# Editing a minibinder against a bacterial aldolase

The starting design is a helical minibinder of 70 residues, set against a bacterial 2-dehydro-3-deoxy-phosphogluconate aldolase. All structures and effects on binding here come from a model, and nothing has been measured at the bench.

Target sequence: MLDIETLGDHGPVIPVIVLQRPERAVPLAEALLAGGVKVLEVTLRTPGALRGIEAIARALPQAVVGAGTLRSVADARAARAAGCAFGASPGYSREVAAASRGAGLPLLPGVSTASEVMAASADGLSFLKFFPAVPAGGVAMLNALHGPFADVLFCPTGGITAANAASFLALPNVRMVGGSWLTPADAVERGDWSLITRLAREATALREHGAQ

Starting design: MSEAARKEEEALQELFEEYVERQKRNDPDFDEAAEEYARRAFRAFRLKVRELLGKKSPEELKAMFLKLFQ

Structure prediction before any mutation:
């Protein structure tokens, strides 16, 4: 079973993907991999998401594909059955965390407050999504959380762009960021894979410039 | 992992153990729970800097360490 804390070994950015058509899943994942982006989060917000995940997991076993927007026990089970290596949730729920653990699905849960960090930490989770990152206080909030939670690493997600990603990655408690700027919906729909690969390559390069 | 990365990782581990021993010696409140917290914090630091091992200078990595574990 994947140790969720090691997702960052694969690179600094998790694309958060809303997959409108499942047949785009494999070419999209191929384009991202070609740019060095190996960890993929496909949200469960569209009817074809699980089919797209399953197609990626079968065709591209080198990809680390996960399901985003886990909100229920059923979501965790469905994600595992589709072949996800991990799950991500917009918030922390003890019930969803327990279900994910029981299904053998490592979880990256979202938090936005110190109390939620305390709750997730008490449940043994030390790599957390900070969501929604910009509205919840951004770099200033994450920097403040480092003092009382030096044992927690974050993946800020929500409002992250090419322009601000490096400022988040420079923080001592941020290992990855999540965002959708590298998977523009119109580029995916028209099959502009060379653009996707270029954006993925630029995102991968952030590790060199954002490291502190 | 390169040999340089291995050496840097070992050096950081040694610095951390020196920090723990110094805290035990000098701080009566540095109990078993404080040590456990410090070890989890060092794990987070190691994960944060993993890709820098063998690429940043030993002096830079030590400076990053000392910001967190004085």

The binder lies against the target mainly through its second helix. Y37, R40, A41 and A44 follow the target's loop from P148 to D151, and A44 and L47 rest on its strand residue L153. K48 reaches the target backbone around L171. R43 and R50 meet acids near the target's N-terminus, while E51 faces its R175 and R207. From the third helix, L68 leans on target H146.

Each candidate is built on the best design so far, called the working design, and compared with it.

## 1. E to Q at position 51

Binder E51, in the second helix, forms salt bridges with target R175 and R207 and packs against R207. Changing it to Q is predicted to be tolerated, with no real gain, so the working design stands.

Q51 only grazes R175. Glutamine keeps the size of glutamate without the charge, which suggests that these salt bridges add little net strength here, perhaps because water competes for the charged groups.

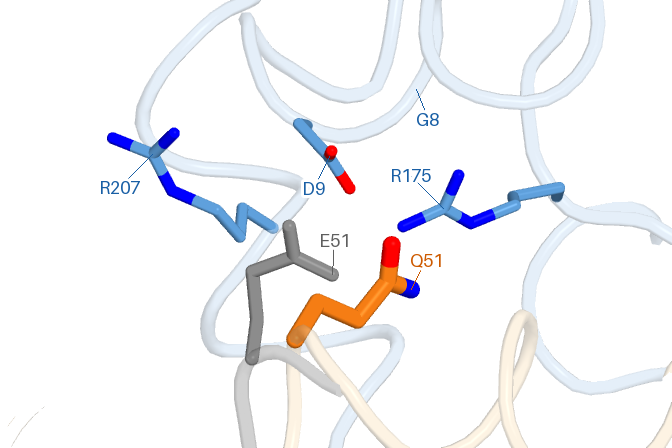
E to Q at position 51 near target R175 and R207, with the old side chain gray, the new one orange and target residues blue. Dashes in these pictures mark polar contacts in a single prediction; only those that persist from model to model count as bonds in the text.

## 2. L to Y at position 68

Binder L68 packs against target H146 from the third helix. With Y in its place, the design is about as likely to bind, by the model, and the edit is not kept.

Y68 still meets H146 and also reaches P172. Aromatic rings often sit well on proline, but this extra contact brings no evident benefit.

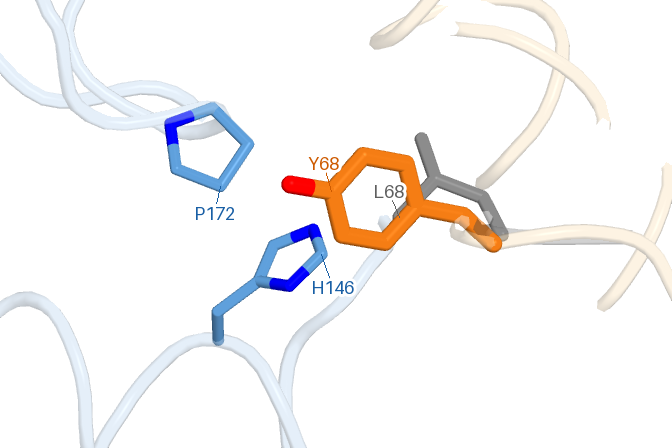
L to Y at position 68, with target H146 and P172.

## 3. R to M at position 43, A to E at position 44

In the second helix, R43 forms salt bridges with target D3 and E5, and A44 sits against D151 and L153. Replacing them with M and E is predicted to be severely damaging, and the candidate is dropped.

The model cannot place this binder reliably, so its contacts are unknown. Methionine removes a positive charge beside target acids, while glutamate puts a larger, negative side chain next to D151. Either could be responsible.

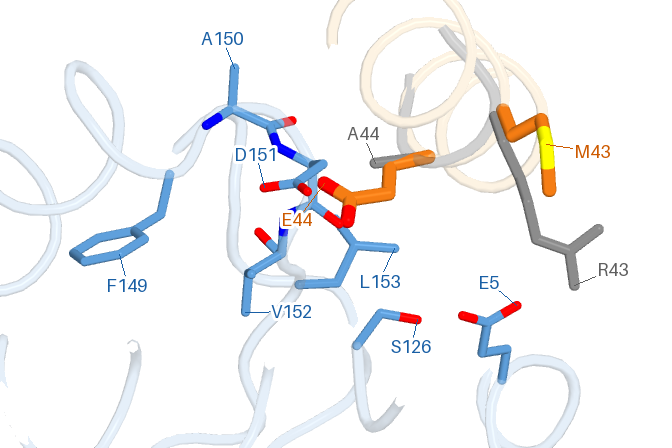
R to M at position 43 and A to E at position 44, laid onto the earlier pose, with target E5, D151 and L153.

## 4. R to I at position 43, K to H at position 56

R43 pairs with target D3 and E5, whereas K56, in a binder loop, only brushes A211. The combination of I43 and H56 is expected to hurt greatly, leaving the working design unchanged.

No dependable binding arrangement emerges. As in the previous candidate, a nonpolar residue replaces the positive charge at 43. That makes the lost charge a plausible cause, although neither candidate tests it alone.

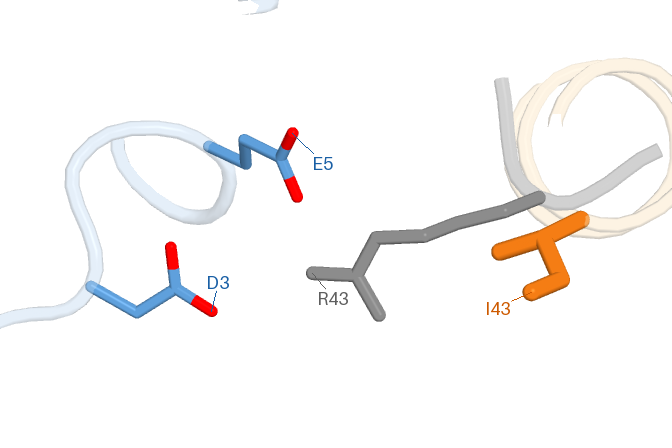
R to I at position 43, laid onto the earlier pose, with target D3 and E5.

## 5. Y to R at position 37, E to H at position 51

Binder Y37 hydrogen-bonds to the backbone of target P148 and A150 and packs against D151. Farther along the helix, E51 pairs with R175 and R207. Together, R37 and H51 are predicted to be tolerated but no better, and neither is carried forward.

R37 finds no lasting partner. H51 hydrogen-bonds to R175 and packs against R207, and binder R50 no longer lies close to the like-charged R175. Relief of that repulsion may offset the lost tyrosine contacts.

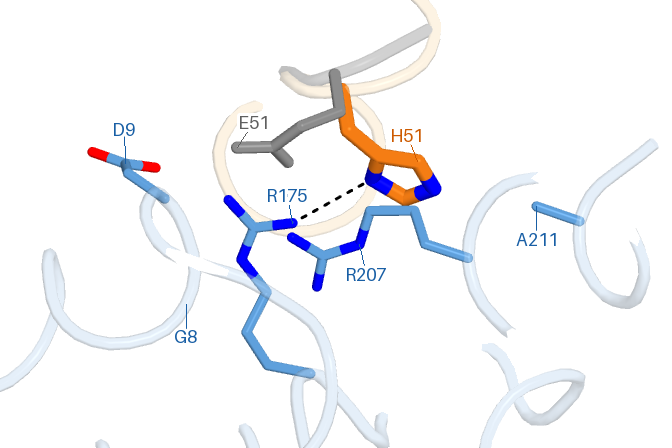
E to H at position 51, with target R175, R207 and A211.

## 6. A to V at position 44

A44 presents a methyl group to target D151 and L153. The change to V is expected neither to help nor to hurt, so alanine stays.

V44 touches the same residues. Binder L47 loses its contact with target E5, and R50 is no longer near R175. The site appears to have room for a slightly larger nonpolar group without rewarding it.

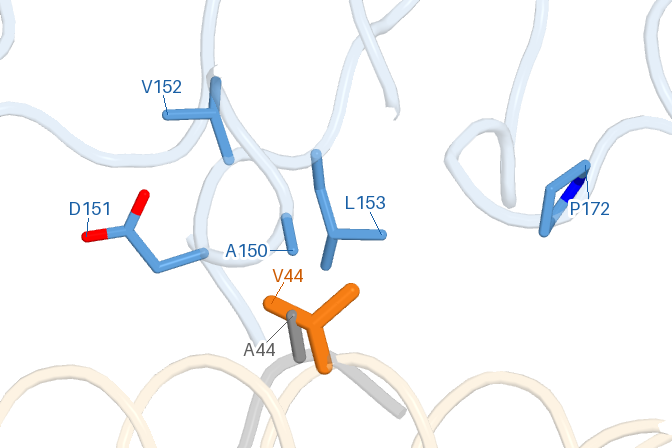
A to V at position 44, with target A150, D151 and L153.

## 7. K to I at position 48, M to S at position 64

K48, in the second helix, hydrogen-bonds to the backbone of target L169, L171 and V174 and packs against P172. M64, in the third, has no consistent target contact. With I48 and S64, the design is far less likely to bind, by the model, and is set aside.

Its position on the target is unresolved. A lysine's ammonium group can donate hydrogen bonds to a cluster of backbone carbonyls, which isoleucine's side chain cannot. That is a likely explanation, though S64 might also weaken the binder's own fold.

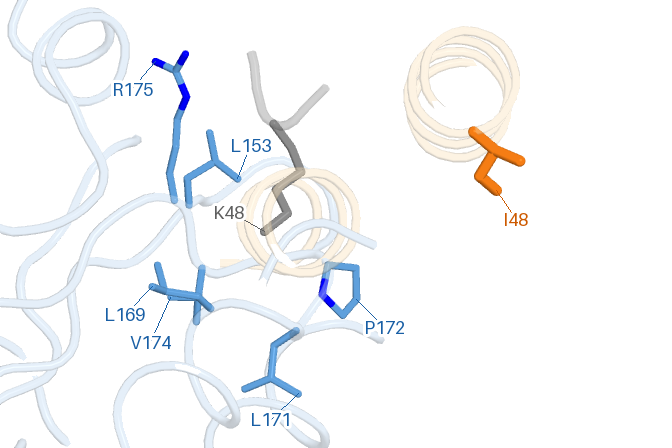
K to I at position 48, laid onto the earlier pose, with target L169, L171, P172 and V174.

## 8. R to K at position 43

This edit exchanges the arginine that pairs with target D3 and E5 for another positive residue. It is predicted to be advantageous, and K43 enters the working design.

K43 keeps a salt bridge with E5 but not D3, and binder E51 loses its salt bridge with R175. These contacts do not explain the gain. The result does fit the idea that position 43 prefers a positive charge.

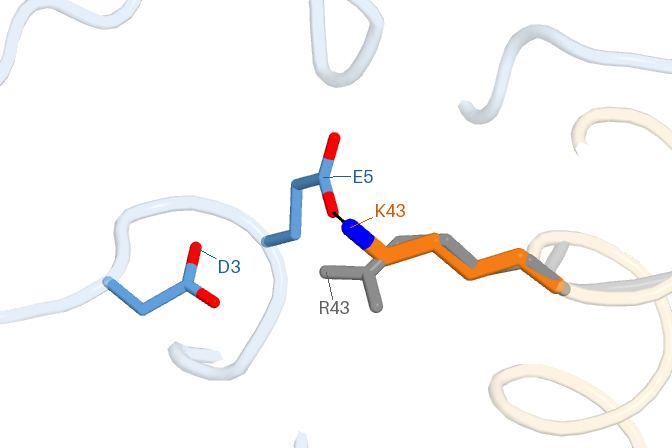
R to K at position 43, with target D3 and E5.

## 9. L to Y at position 52, L to Q at position 68

L52, in the second helix, makes no sustained contact with the target, while L68 rests on H146. Installing Y52 and Q68 makes the design more likely to bind, by the model. Both join K43 in the working design.

Y52 packs against A211 near the target's C-terminus, and Q68 only skims H146 and A150. Binder K48 now also packs against R175, and E51 regains its salt bridge there. The larger ring may help seat this end of the helix, but the gain belongs to the pair of edits.

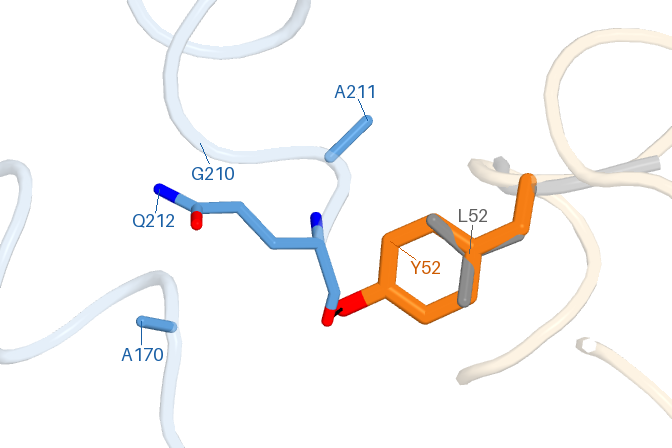
L to Y at position 52, with target G210, A211 and Q212.

## 10. Y to Q at position 37, E to Y at position 51

Y37 bonds to the target backbone at P148 and A150, and E51 pairs with R175 and R207. Q37 and Y51 together are predicted to be highly damaging and are discarded.

The model settles on no convincing placement. Glutamine may be too short to replace the tyrosine's contacts, and Y51 may crowd a site that accepted the smaller Q and H. Their effects cannot be separated.

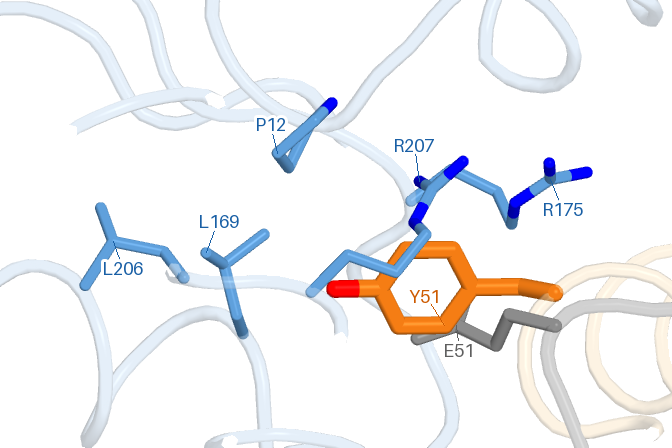
E to Y at position 51, laid onto the earlier pose, with target L169, R175 and R207.

## 11. Y to R at position 37, Y to L at position 52

Y37 lies along the target loop from P148 to D151, and Y52 packs against A211. Changing them to R and L is expected to hurt badly, so both tyrosines remain.

Neither new residue holds a contact. K48 stops packing against target R175, and R50 again lies near that like charge. R37 was tolerated in candidate 5, but with H51, L68 and R43 present. Here the helix loses contacts toward both ends, perhaps with too little left to compensate.

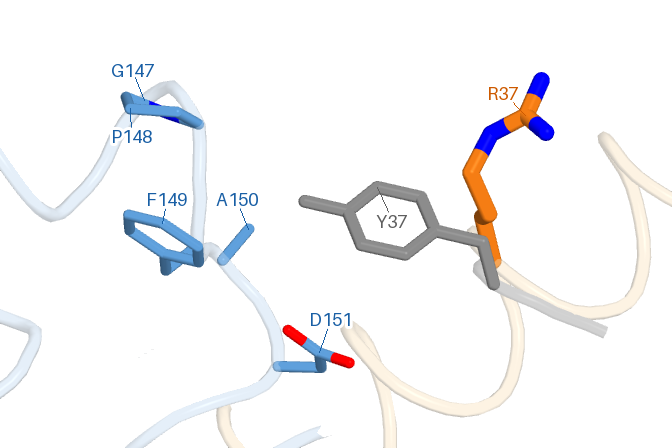
Y to R at position 37, with target P148, A150 and D151.

## 12. R to V at position 50, K to M at position 56

Binder R50 forms a salt bridge with target D9, and the loop residue K56 lightly touches A211 and Q212. By the model, V50 and M56 make binding much less likely, and the candidate is not kept.

Neither replacement engages the target consistently, and K48 and E51 lose their packing and salt bridge, respectively, with R175. Losing the charge pair with D9 is a plausible cause. Valine also favors helices less than arginine does, and M56 may contribute.

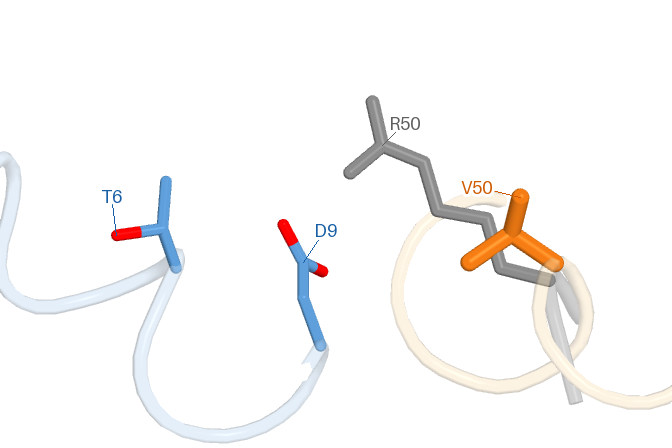
R to V at position 50, with target T6 and D9.

## 13. R to Q at position 40, K to N at position 48

In the second helix, R40 packs against target D151 and forms a salt bridge with it. K48 bonds to the backbone of L169, L171 and V174 and lies against P172 and R175. The model predicts heavy damage from Q40 and N48, and the working design stands.

No trustworthy complex results. Both replacements are polar, but shorter and uncharged. Q40 cannot form the salt bridge, and N48 probably falls short of the carbonyls that lysine reaches.

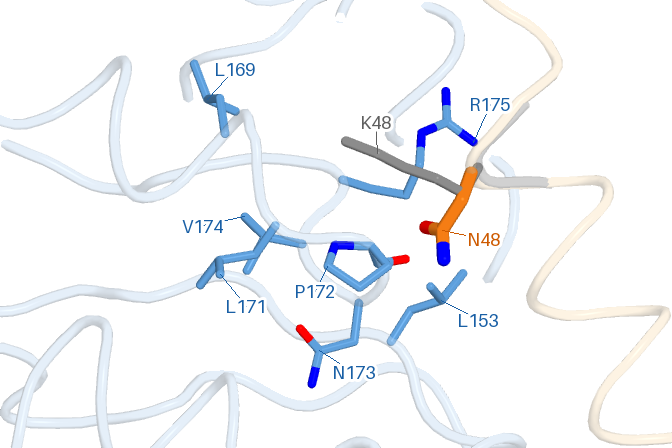
K to N at position 48, laid onto the earlier pose, with target L169, L171, V174 and R175.

## 14. Y to Q at position 37, L to D at position 47

Y37 contacts target P148, A150 and D151. L47, midway along the same helix, packs against L153, and its backbone hydrogen-bonds to R175. Q37 with D47 is expected to hurt severely and goes no further.

The binder's placement is too uncertain to read contacts from. Aspartate would put a charge against nonpolar L153 and near acidic E5, which seems unfavorable. However, Q37 was also in candidate 10 and may share the blame.

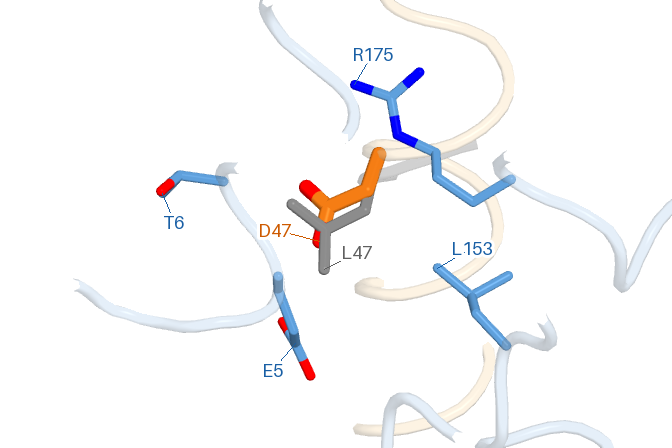
L to D at position 47, with target E5, L153 and R175.

## 15. R to E at position 40

This edit reverses the charge of the binder residue that packs against and pairs with target D151. The design becomes far less likely to bind, by the model, and R40 is retained.

The model finds no reliable way to seat the binder. With only one edit, the loss traces to position 40, probably because attraction to D151 turns into repulsion.

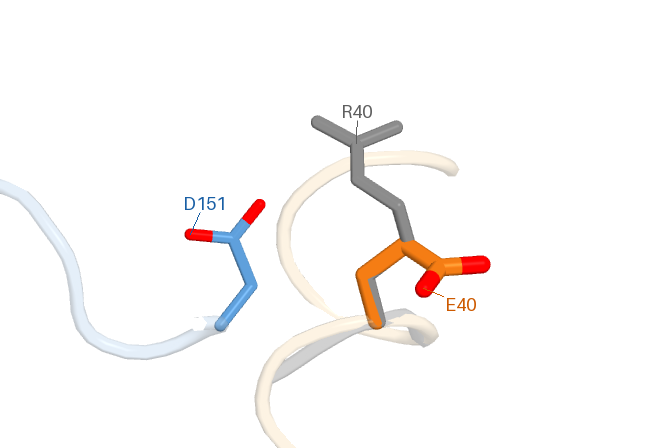
R to E at position 40, laid onto the earlier pose, with target D151.

## 16. R to N at position 40

Here R40, the salt-bridge partner of target D151, gives way to a short, neutral amide. The edit is predicted to be very damaging and is not adopted.

N40 still packs against D151, but the salt bridge is gone. K48 loses its packing on R175, E51 loses its salt bridge there, and R50 comes close to that like charge. A new hydrogen bond from K56 to the backbone of target A211 does not make up the difference. Avoiding repulsion is apparently not enough at position 40, which seems to need arginine's charge, reach or both.

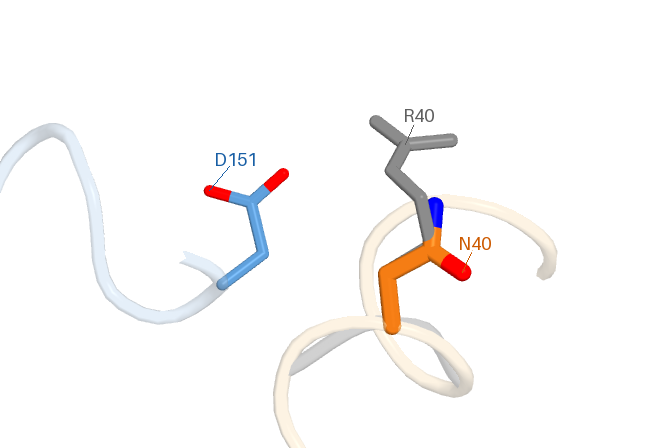
R to N at position 40, with target D151.

## The final design and what the target wants

The best design is candidate 9, carrying R to K at position 43, L to Y at position 52 and L to Q at position 68. By the model, it is far more likely to bind than the starting design, and its interface is predicted with confidence.

Final design: MSEAARKEEEALQELFEEYVERQKRNDPDFDEAAEEYARRAFKAFRLKVREYLGKKSPEELKAMFLKQFQ

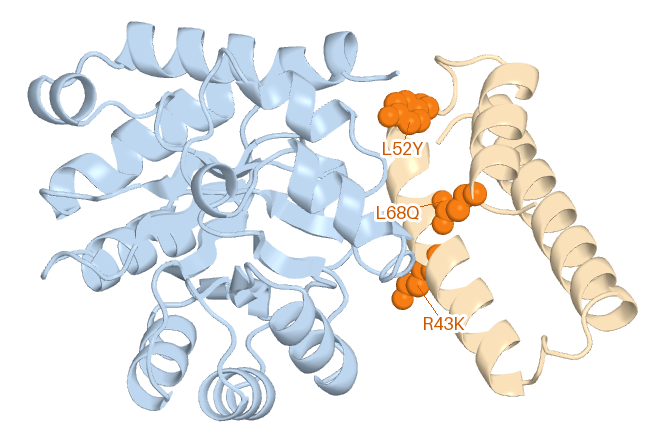
The final complex, with the target pale blue, the binder pale orange and side chains that differ from the start as orange spheres.

The predictions favor an interface carried by the binder's second helix, with positive side chains facing the target's acids. The clearest case is R40 against D151, where both an acid and a short amide are predicted to be very damaging. At 43, beside target E5, lysine is preferred to arginine. The predictions also favor keeping R50 opposite D9 and K48 within reach of the backbone of L169, L171 and V174, though these were changed only alongside other edits.

Between the charges, the favored design keeps nonpolar residues: A41 on target A150, a small A or V at 44, and L47 on L153. Tyrosines flank the interface, with Y37 on the P148 to D151 loop and Y52 on A211, although neither was tested alone. Positions 51 and 68 look more forgiving, with Q or H tolerated at 51 and L, Y or Q present at 68 without evident harm.

The predictions argue against removing the positive charges, placing acids at 40, 44 or 47, or giving up both tyrosines together.